Biochemist: The target is an endonuclease domain-containing protein from Micrococcales, possibly just one domain of it.

Target sequence: MESRARLHFGRAGLPEPELNAEVFAEDGNFVARADFLWRDARVIVEYEGDHHRTDRRQWQSDIQRTRLLESLGWRVLRITAADLRGSALTRLLAELAALLG

Starting minibinder: HDNKFFEKILKILDKELEKVLENKDEYDETTYKKVLKILAEILEEFKKKDEDAPEDIEILIQFLRRHADTGSIRDFLTVLTIVKYAIEEMMDQ

This is the structural model for those sequences.
């Protein structure tokens, strides 16, 4: 599914993201590994598998990680397989174009 | 389903994309915004004629109008490419 998301981003003409890129805080400490990262625009897209949503510890850790990334100036979008089809895909691509523009 | 309409709008998109890629377009923000407004109007007309128009059409109308109002000419290539891609995806369904 991550490969499918990359295909859609490329065919829509979005800039090529860094894949599985690491993000560090100003002190050099590791913060996160992002599925898709546009470093100049400070945009991250995370692909969420459905089974990740059933683990409360993982879900709470994801919220804290997102807050930390946002405090460092990143915009974080979380997508699922449903976002890669139909009008949800059109909406996602339009939002990314606005953020990356 | 309405592939003839989509083919017509794709011809407009392809023509404008060719101009941008060949650097034949003038630096004329007015022309850029006019093109986006015309595309939005064409999609609005399609939506009015087809009660079952995909939700994508409304999303694209709002996308085009936003960029026509506040967008930078530097985004023109990306905006047109996204509209083209979304139209092509609708035609494949």
């Amino acid at each position: 599914m991550e490969s499918r998301a990359r295909l859609h981003f490329g065919r829509a003409g979005l800039p090529e993201p860094e894949l599985n890129a690491e993000v560090f805080a100003e002190d050099g400490n590791f913060v996160a590994r992002a599925d898709f990262l546009w470093r100049d625009a400070r945009v991250i897209v995370e692909y969420e598998g459905d089974h990740h949503r059933t683990d409360r510890r993982q879900w709470q850790s994801d919220i804290q990680r997102t807050r930390l990334l946002e405090s460092l100036g990143w915009r974080v979008l979380r997508i699922t397989a449903a976002d890669l089809r139909g009008s949800a895909l059109t909406r996602l691509l339009a939002e990314l174009a606005a953020l990356l523009g | 389903h309405d592939n003839k309409f989509f083919e017509k709008i794709l011809k407009i998109l392809d023509k404008e994309l060719e101009k941008v890629l060949e650097n034949k377009d003038e630096y004329d923000e007015t022309t850029y915004k006019k093109v986006l407004k015309i595309l939005a109007e064409i999609l609005e007309e399609f939506k009015k004629k087809d009660e079952d128009a995909p939700e994508d059409i409304e999303i694209l109308i709002q996308f085009l109008r936003r960029h026509a109002d506040t967008g930078s000419i530097r985004d023109f290539l990306t905006v047109l490419t996204i509209v083209k891609y979304a139209i092509e995806e609708m035609m494949d369904q």

Structural biologist: All structures and outcomes here are model predictions, not experimental measurements.

Biochemist: The first design swaps T to W at position 81, in the binder's fourth helix, where threonine rests against target A12. What happens?

Structural biologist: The predicted effect is strongly negative, and the binder has no reliable placement. The much larger ring may be hard to accommodate beside A12.

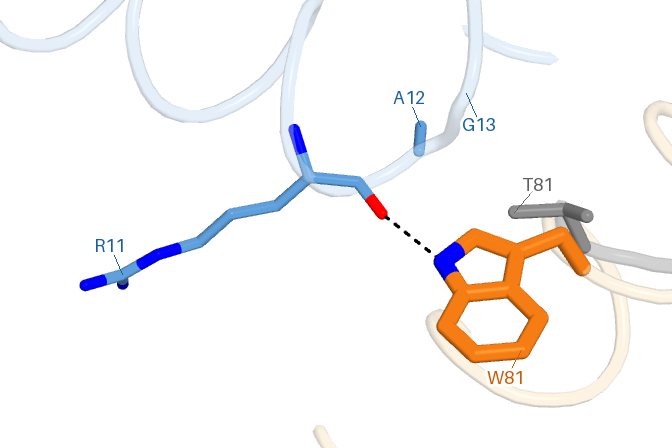
T to W at position 81 near target R11, A12 and G13, with the old side chain gray, the new one orange and the target blue. Here and below, any dashes link polar atoms that lie close in one sampled model; only those that persist from model to model count as bonds in the text.

Biochemist: What about T to W at position 81 together with I to L at position 82? The isoleucine contacts target A12 and L93.

Structural biologist: The pair is predicted to impair binding, though less severely. W81 touches A12 and hydrogen-bonds to the target's R11 backbone, while L82 keeps only L93. So tryptophan can fit, perhaps because leucine makes room, but the starting design remains the baseline.

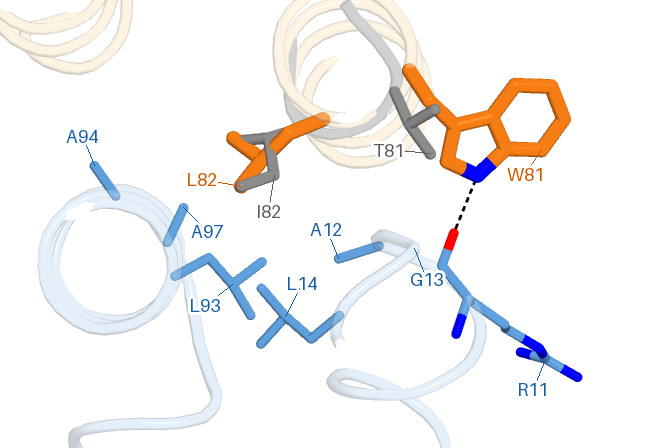
T to W at position 81 and I to L at position 82, with target R11, A12, L93 and A97.

Biochemist: Now F to W at position 63, with I to P at position 82. The phenylalanine, in the third helix, covers target A94 and A97, and the isoleucine meets A12 and L93.

Structural biologist: Together they are predicted to impair binding greatly, leaving the complex's arrangement uncertain. Extra bulk or a disturbed helix could be responsible.

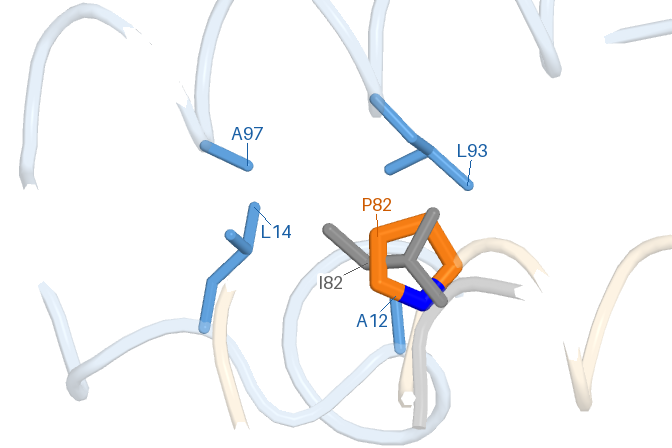
I to P at position 82, overlaid on the earlier design's pose, with target A12, L14, L93 and A97.

Biochemist: And I to P at position 82 alone, at that same contact with A12 and L93?

Structural biologist: Again the predicted effect is strongly negative, with no dependable binding mode. Proline lacks the backbone NH a helix needs and shortens the hydrophobic side chain. Since it suffices for the damage, we cannot judge W63.

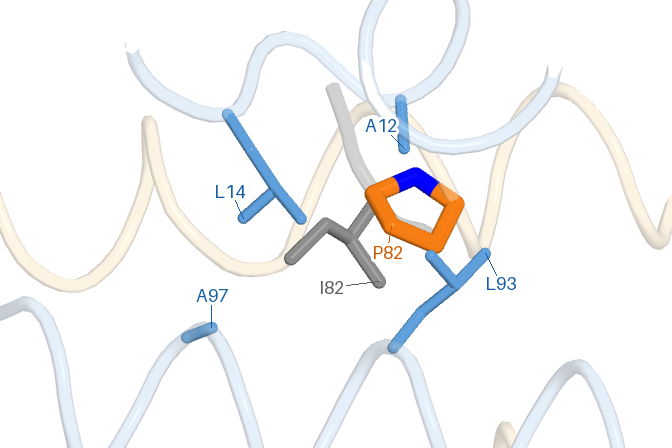
I to P at position 82, superimposed on the earlier design's pose, beside target A12, L14, L93 and A97.

Biochemist: Take Y to W at position 85. This fourth-helix tyrosine hydrogen-bonds to target H8 and nestles among H8, R11, A12 and L93.

Structural biologist: That is predicted to impair binding severely, and no trustworthy complex emerges. Tryptophan is wider and lacks the hydroxyl, so it probably matches neither the shape nor the hydrogen bonding of this site.

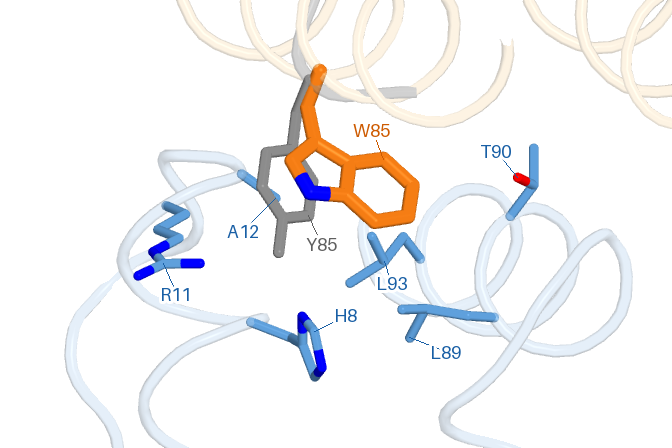
Y to W at position 85, with target H8, R11, A12 and L93.

Biochemist: Next come E to K at position 55 and I to T at position 59, in the third helix. The glutamate hydrogen-bonds to target S87 and forms a salt bridge with R91; the isoleucine lies against S87, T90 and R91.

Structural biologist: The predicted effect is large and negative, and the binder's position becomes unclear. Lysine would put like charges together, and threonine offers less hydrophobic surface. Either could matter.

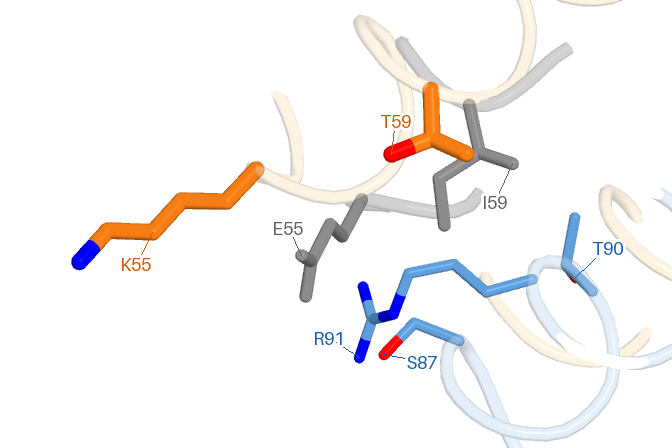
E to K at position 55 and I to T at position 59, with target S87, T90 and R91.

Biochemist: Suppose we swap E to M at position 55 and I to A at position 82, changing the partners of target S87 and R91, and of A12 and L93.

Structural biologist: This design is predicted to impair binding sharply, without a credible docked structure. Methionine cannot form the salt bridge, and alanine probably leaves a gap, but their effects are not separable.

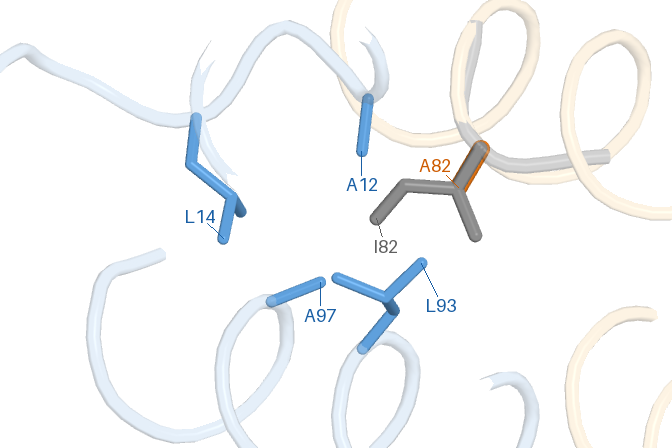
I to A at position 82, placed on the earlier design's pose, with target A12, L14, L93 and A97.

Biochemist: What of Q to A at position 93, the binder's tail end, which just grazes target G86?

Structural biologist: Predicted binding is essentially unchanged. Alanine makes no lasting contact, suggesting the glutamine contributes little. The starting design stays the baseline.

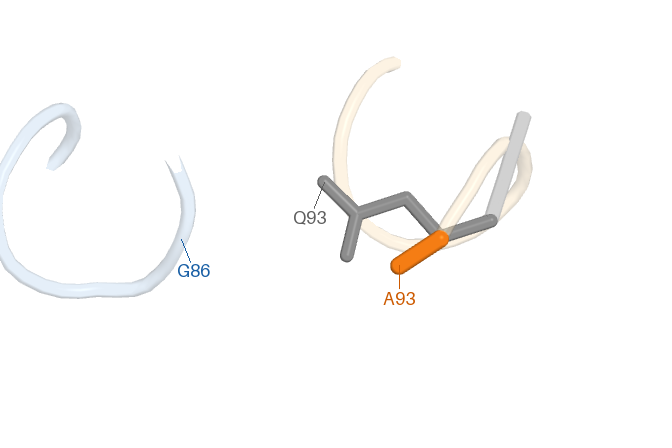
Q to A at position 93, near target G86.

Biochemist: How about D to E at position 56, in the third helix? The aspartate touches target S87 and T90 and hydrogen-bonds to T90.

Structural biologist: It is predicted to improve binding, and becomes the baseline. Glutamate touches G86 as well as S87 and T90, and its hydrogen bond goes to the S87 backbone instead. The extra methylene probably helps the same charge reach the start of that target helix, where backbone NH groups tend to be free.

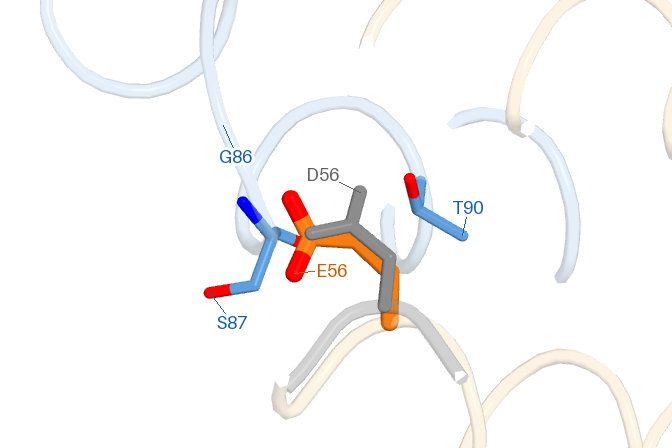
D to E at position 56, with target G86, S87 and T90.

Biochemist: Then E to M at position 89, in the fourth helix, where glutamate only brushes the target's L89?

Structural biologist: The predicted effect is positive, so M89 joins E56 in the baseline. Methionine settles against that leucine, and a flexible nonpolar chain presumably suits it better than a carboxylate.

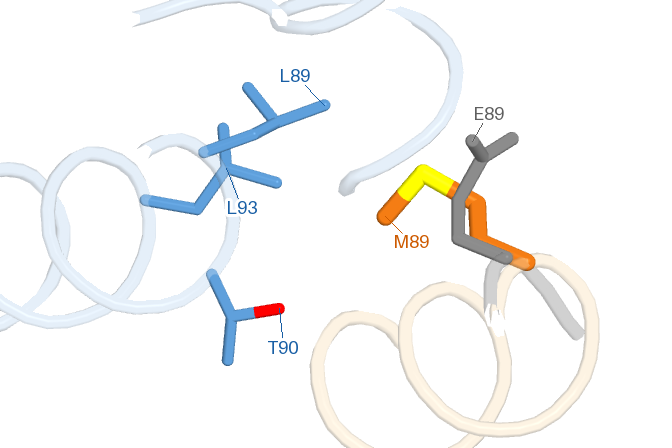
E to M at position 89, with target L89, T90 and L93.

Biochemist: Consider D to L at position 75 with A to T at position 86, also in the fourth helix. The old residues skim target G101 and T90, respectively.

Structural biologist: The combination is predicted to improve binding, and both swaps are carried forward. L75 now rests on G101, and T86 on T90. Binder H67 also reaches target A98, while binder R74 and T78 gain hydrogen bonds to the backbones of L100 and G13. Binder E56 and L60 let go of T90. The binder may sit more snugly overall, but neither swap can take the credit alone.

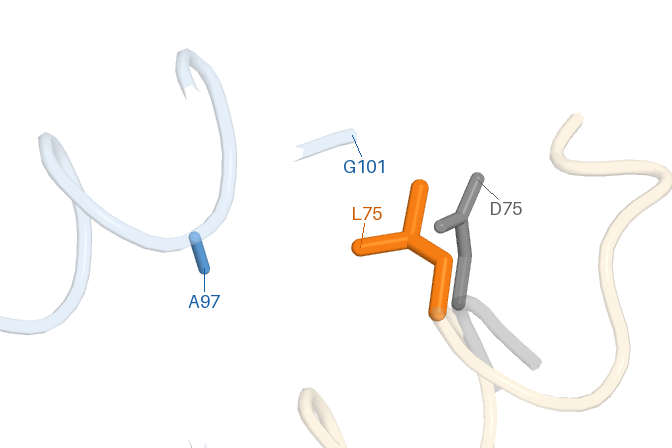
D to L at position 75, with target A97 and G101.

Biochemist: What does K to A at position 49 do? That second-helix lysine has no stable contact with the target.

Structural biologist: The predicted effect is neutral, so the baseline stands. Alanine makes no contact either. Binder R74 loses its hydrogen bond to target L100, apparently at little cost.

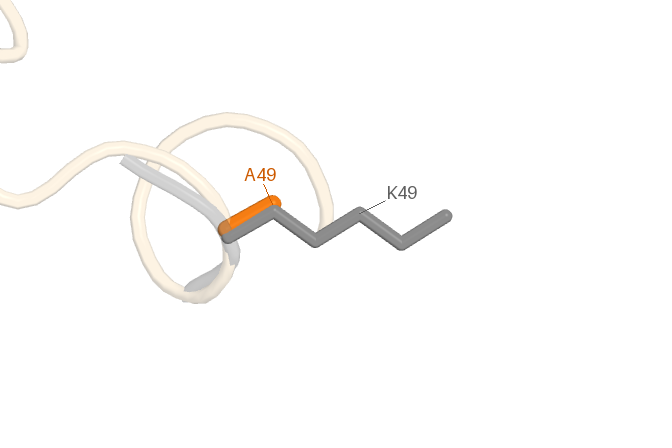
K to A at position 49, with no target residue near enough to show.

Biochemist: And N to H at position 23, in a binder loop away from the target?

Structural biologist: Binding is predicted to stay about the same, and the swap is not kept. Histidine also stays clear, although binder L60 regains target T90.

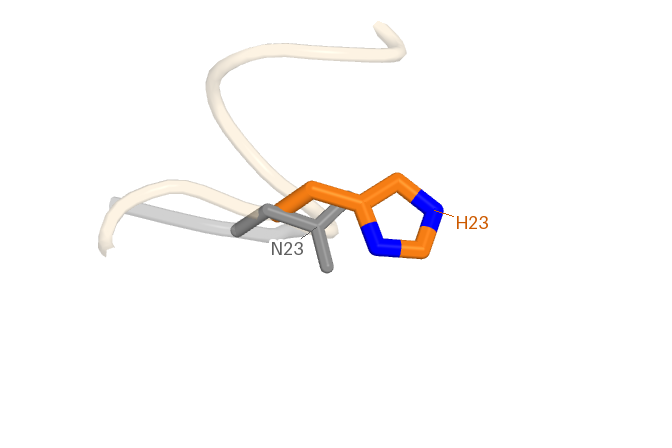
N to H at position 23, with no target residue within view.

Biochemist: Now R to Q at position 74, in the fourth helix. The arginine hydrogen-bonds to the backbones of target L100 and G101.

Structural biologist: There is no appreciable predicted change, although glutamine keeps no regular contact. Those bonds at the target's chain end may be too exposed to water to add much. The baseline keeps arginine.

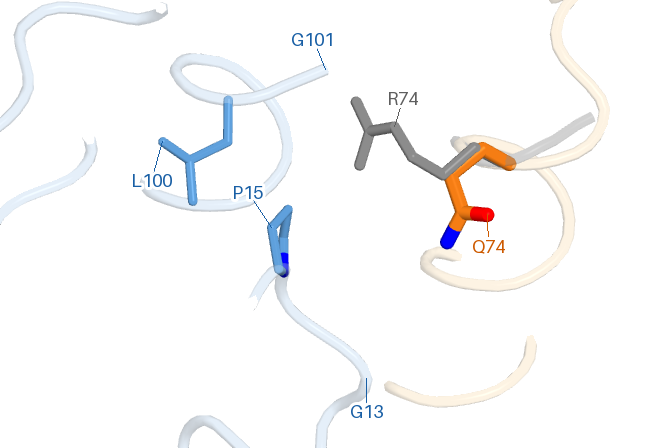
R to Q at position 74, with target G13, P15, L100 and G101.

Biochemist: What if I to L at position 82 is the only swap on this baseline? Isoleucine still bridges target A12 and L93.

Structural biologist: That is predicted to impair binding. Leucine keeps L93 but trades A12 for A94. Binder E56 picks up target T90 and binder T81 picks up G13, while R74 loses its bond to L100. Both leucine designs lose the A12 contact here, so isoleucine's branching near the backbone probably fits better.

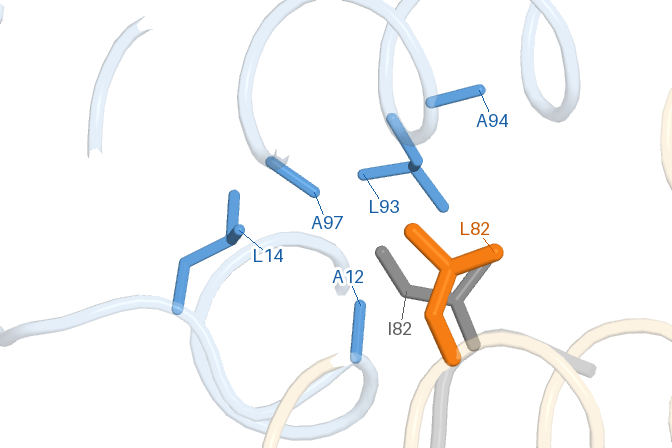
I to L at position 82, with target A12, L93 and A94.

Biochemist: Next, T to N at position 78 and M to V at position 91, both in the fourth helix. The threonine hydrogen-bonds to the target's G13 backbone; the methionine has no persistent target contact.

Structural biologist: The predicted effect is negative. N78 bonds to the backbones of both A12 and G13, V91 stays off the target, and binder L75 loses G101. Asparagine and valine are both modest helix formers, which might outweigh the added bond, but the cause is unresolved.

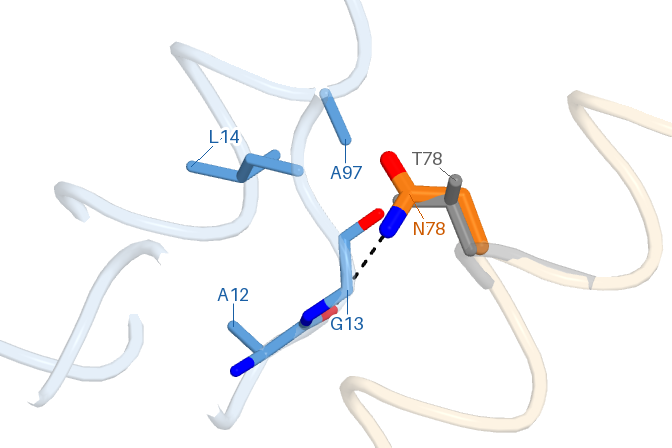
T to N at position 78, with target A12, G13, L14 and A97.

Biochemist: How do Y to L at position 27 and S to N at position 72 fare? Both sit in binder loops, without sustained target contacts.

Structural biologist: They are predicted to impair binding. L27 stays away, while N72 hydrogen-bonds to the target's G101 backbone. Binder L75 shifts from G101 to A97, H67 loses A98, and E56 loses its bond to S87, though E56 and L60 regain T90. The binder may be shifting unfavorably, through either swap.

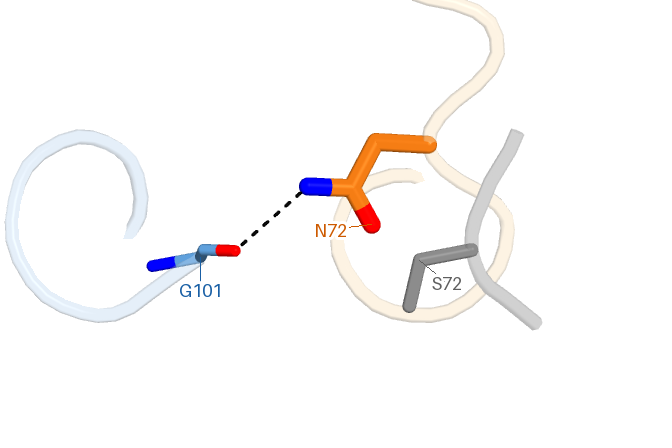
S to N at position 72, with target G101.

Biochemist: And F to P at position 63, where the ring lies over target A94 and A97?

Structural biologist: Here the predicted effect is negative. Proline only grazes A94, although binder E56 and L60 regain T90. It likely uncovers the alanine patch and strains the third helix, so the baseline keeps phenylalanine.

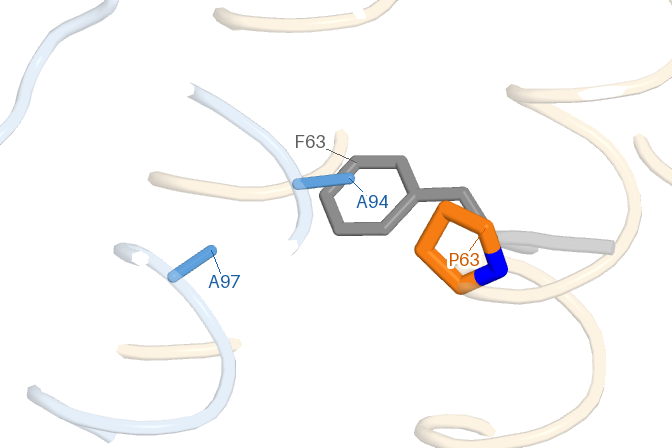
F to P at position 63, with target A94 and A97.

Biochemist: Which design comes out best overall?

Structural biologist: The one with D to E at position 56, D to L at position 75, A to T at position 86 and E to M at position 89. It is predicted to bind far better than the start, with a confidently modelled interface.

Final sequence: HDNKFFEKILKILDKELEKVLENKDEYDETTYKKVLKILAEILEEFKKKDEDAPEEIEILIQFLRRHADTGSIRLFLTVLTIVKYTIEMMMDQ

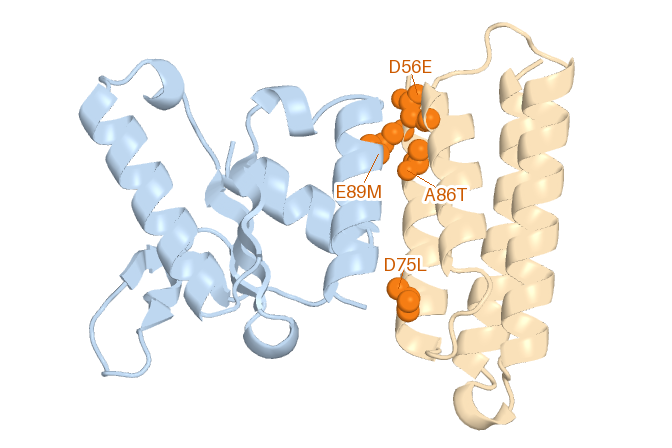
The final complex, with the target pale blue, the binder pale orange and side chains that differ from the start as orange spheres.

Biochemist: So what does this target want from a binder?

Structural biologist: The predictions favor keeping the core formed by the binder's third and fourth helices: isoleucine at 82 between target A12 and L93, tyrosine at 85 bonding to H8, small threonine at 81 beside A12, and phenylalanine at 63 over A94 and A97. Near target S87 and R91, they favor glutamate at 56 and retaining E55 and I59, though the latter two change only in paired swaps.

Around that core, they favor methionine at 89 against the target's leucine, and L75 with T86 as a pair. Binder positions 23, 49, 74 and 93 tolerate the swaps tried.

They disfavor proline in the interface helices, tryptophan at 81 or 85, and even the conservative leucine at 82. New hydrogen bonds do not guarantee better predicted binding; the gains come from closer fit at marginal contacts while the core stays intact.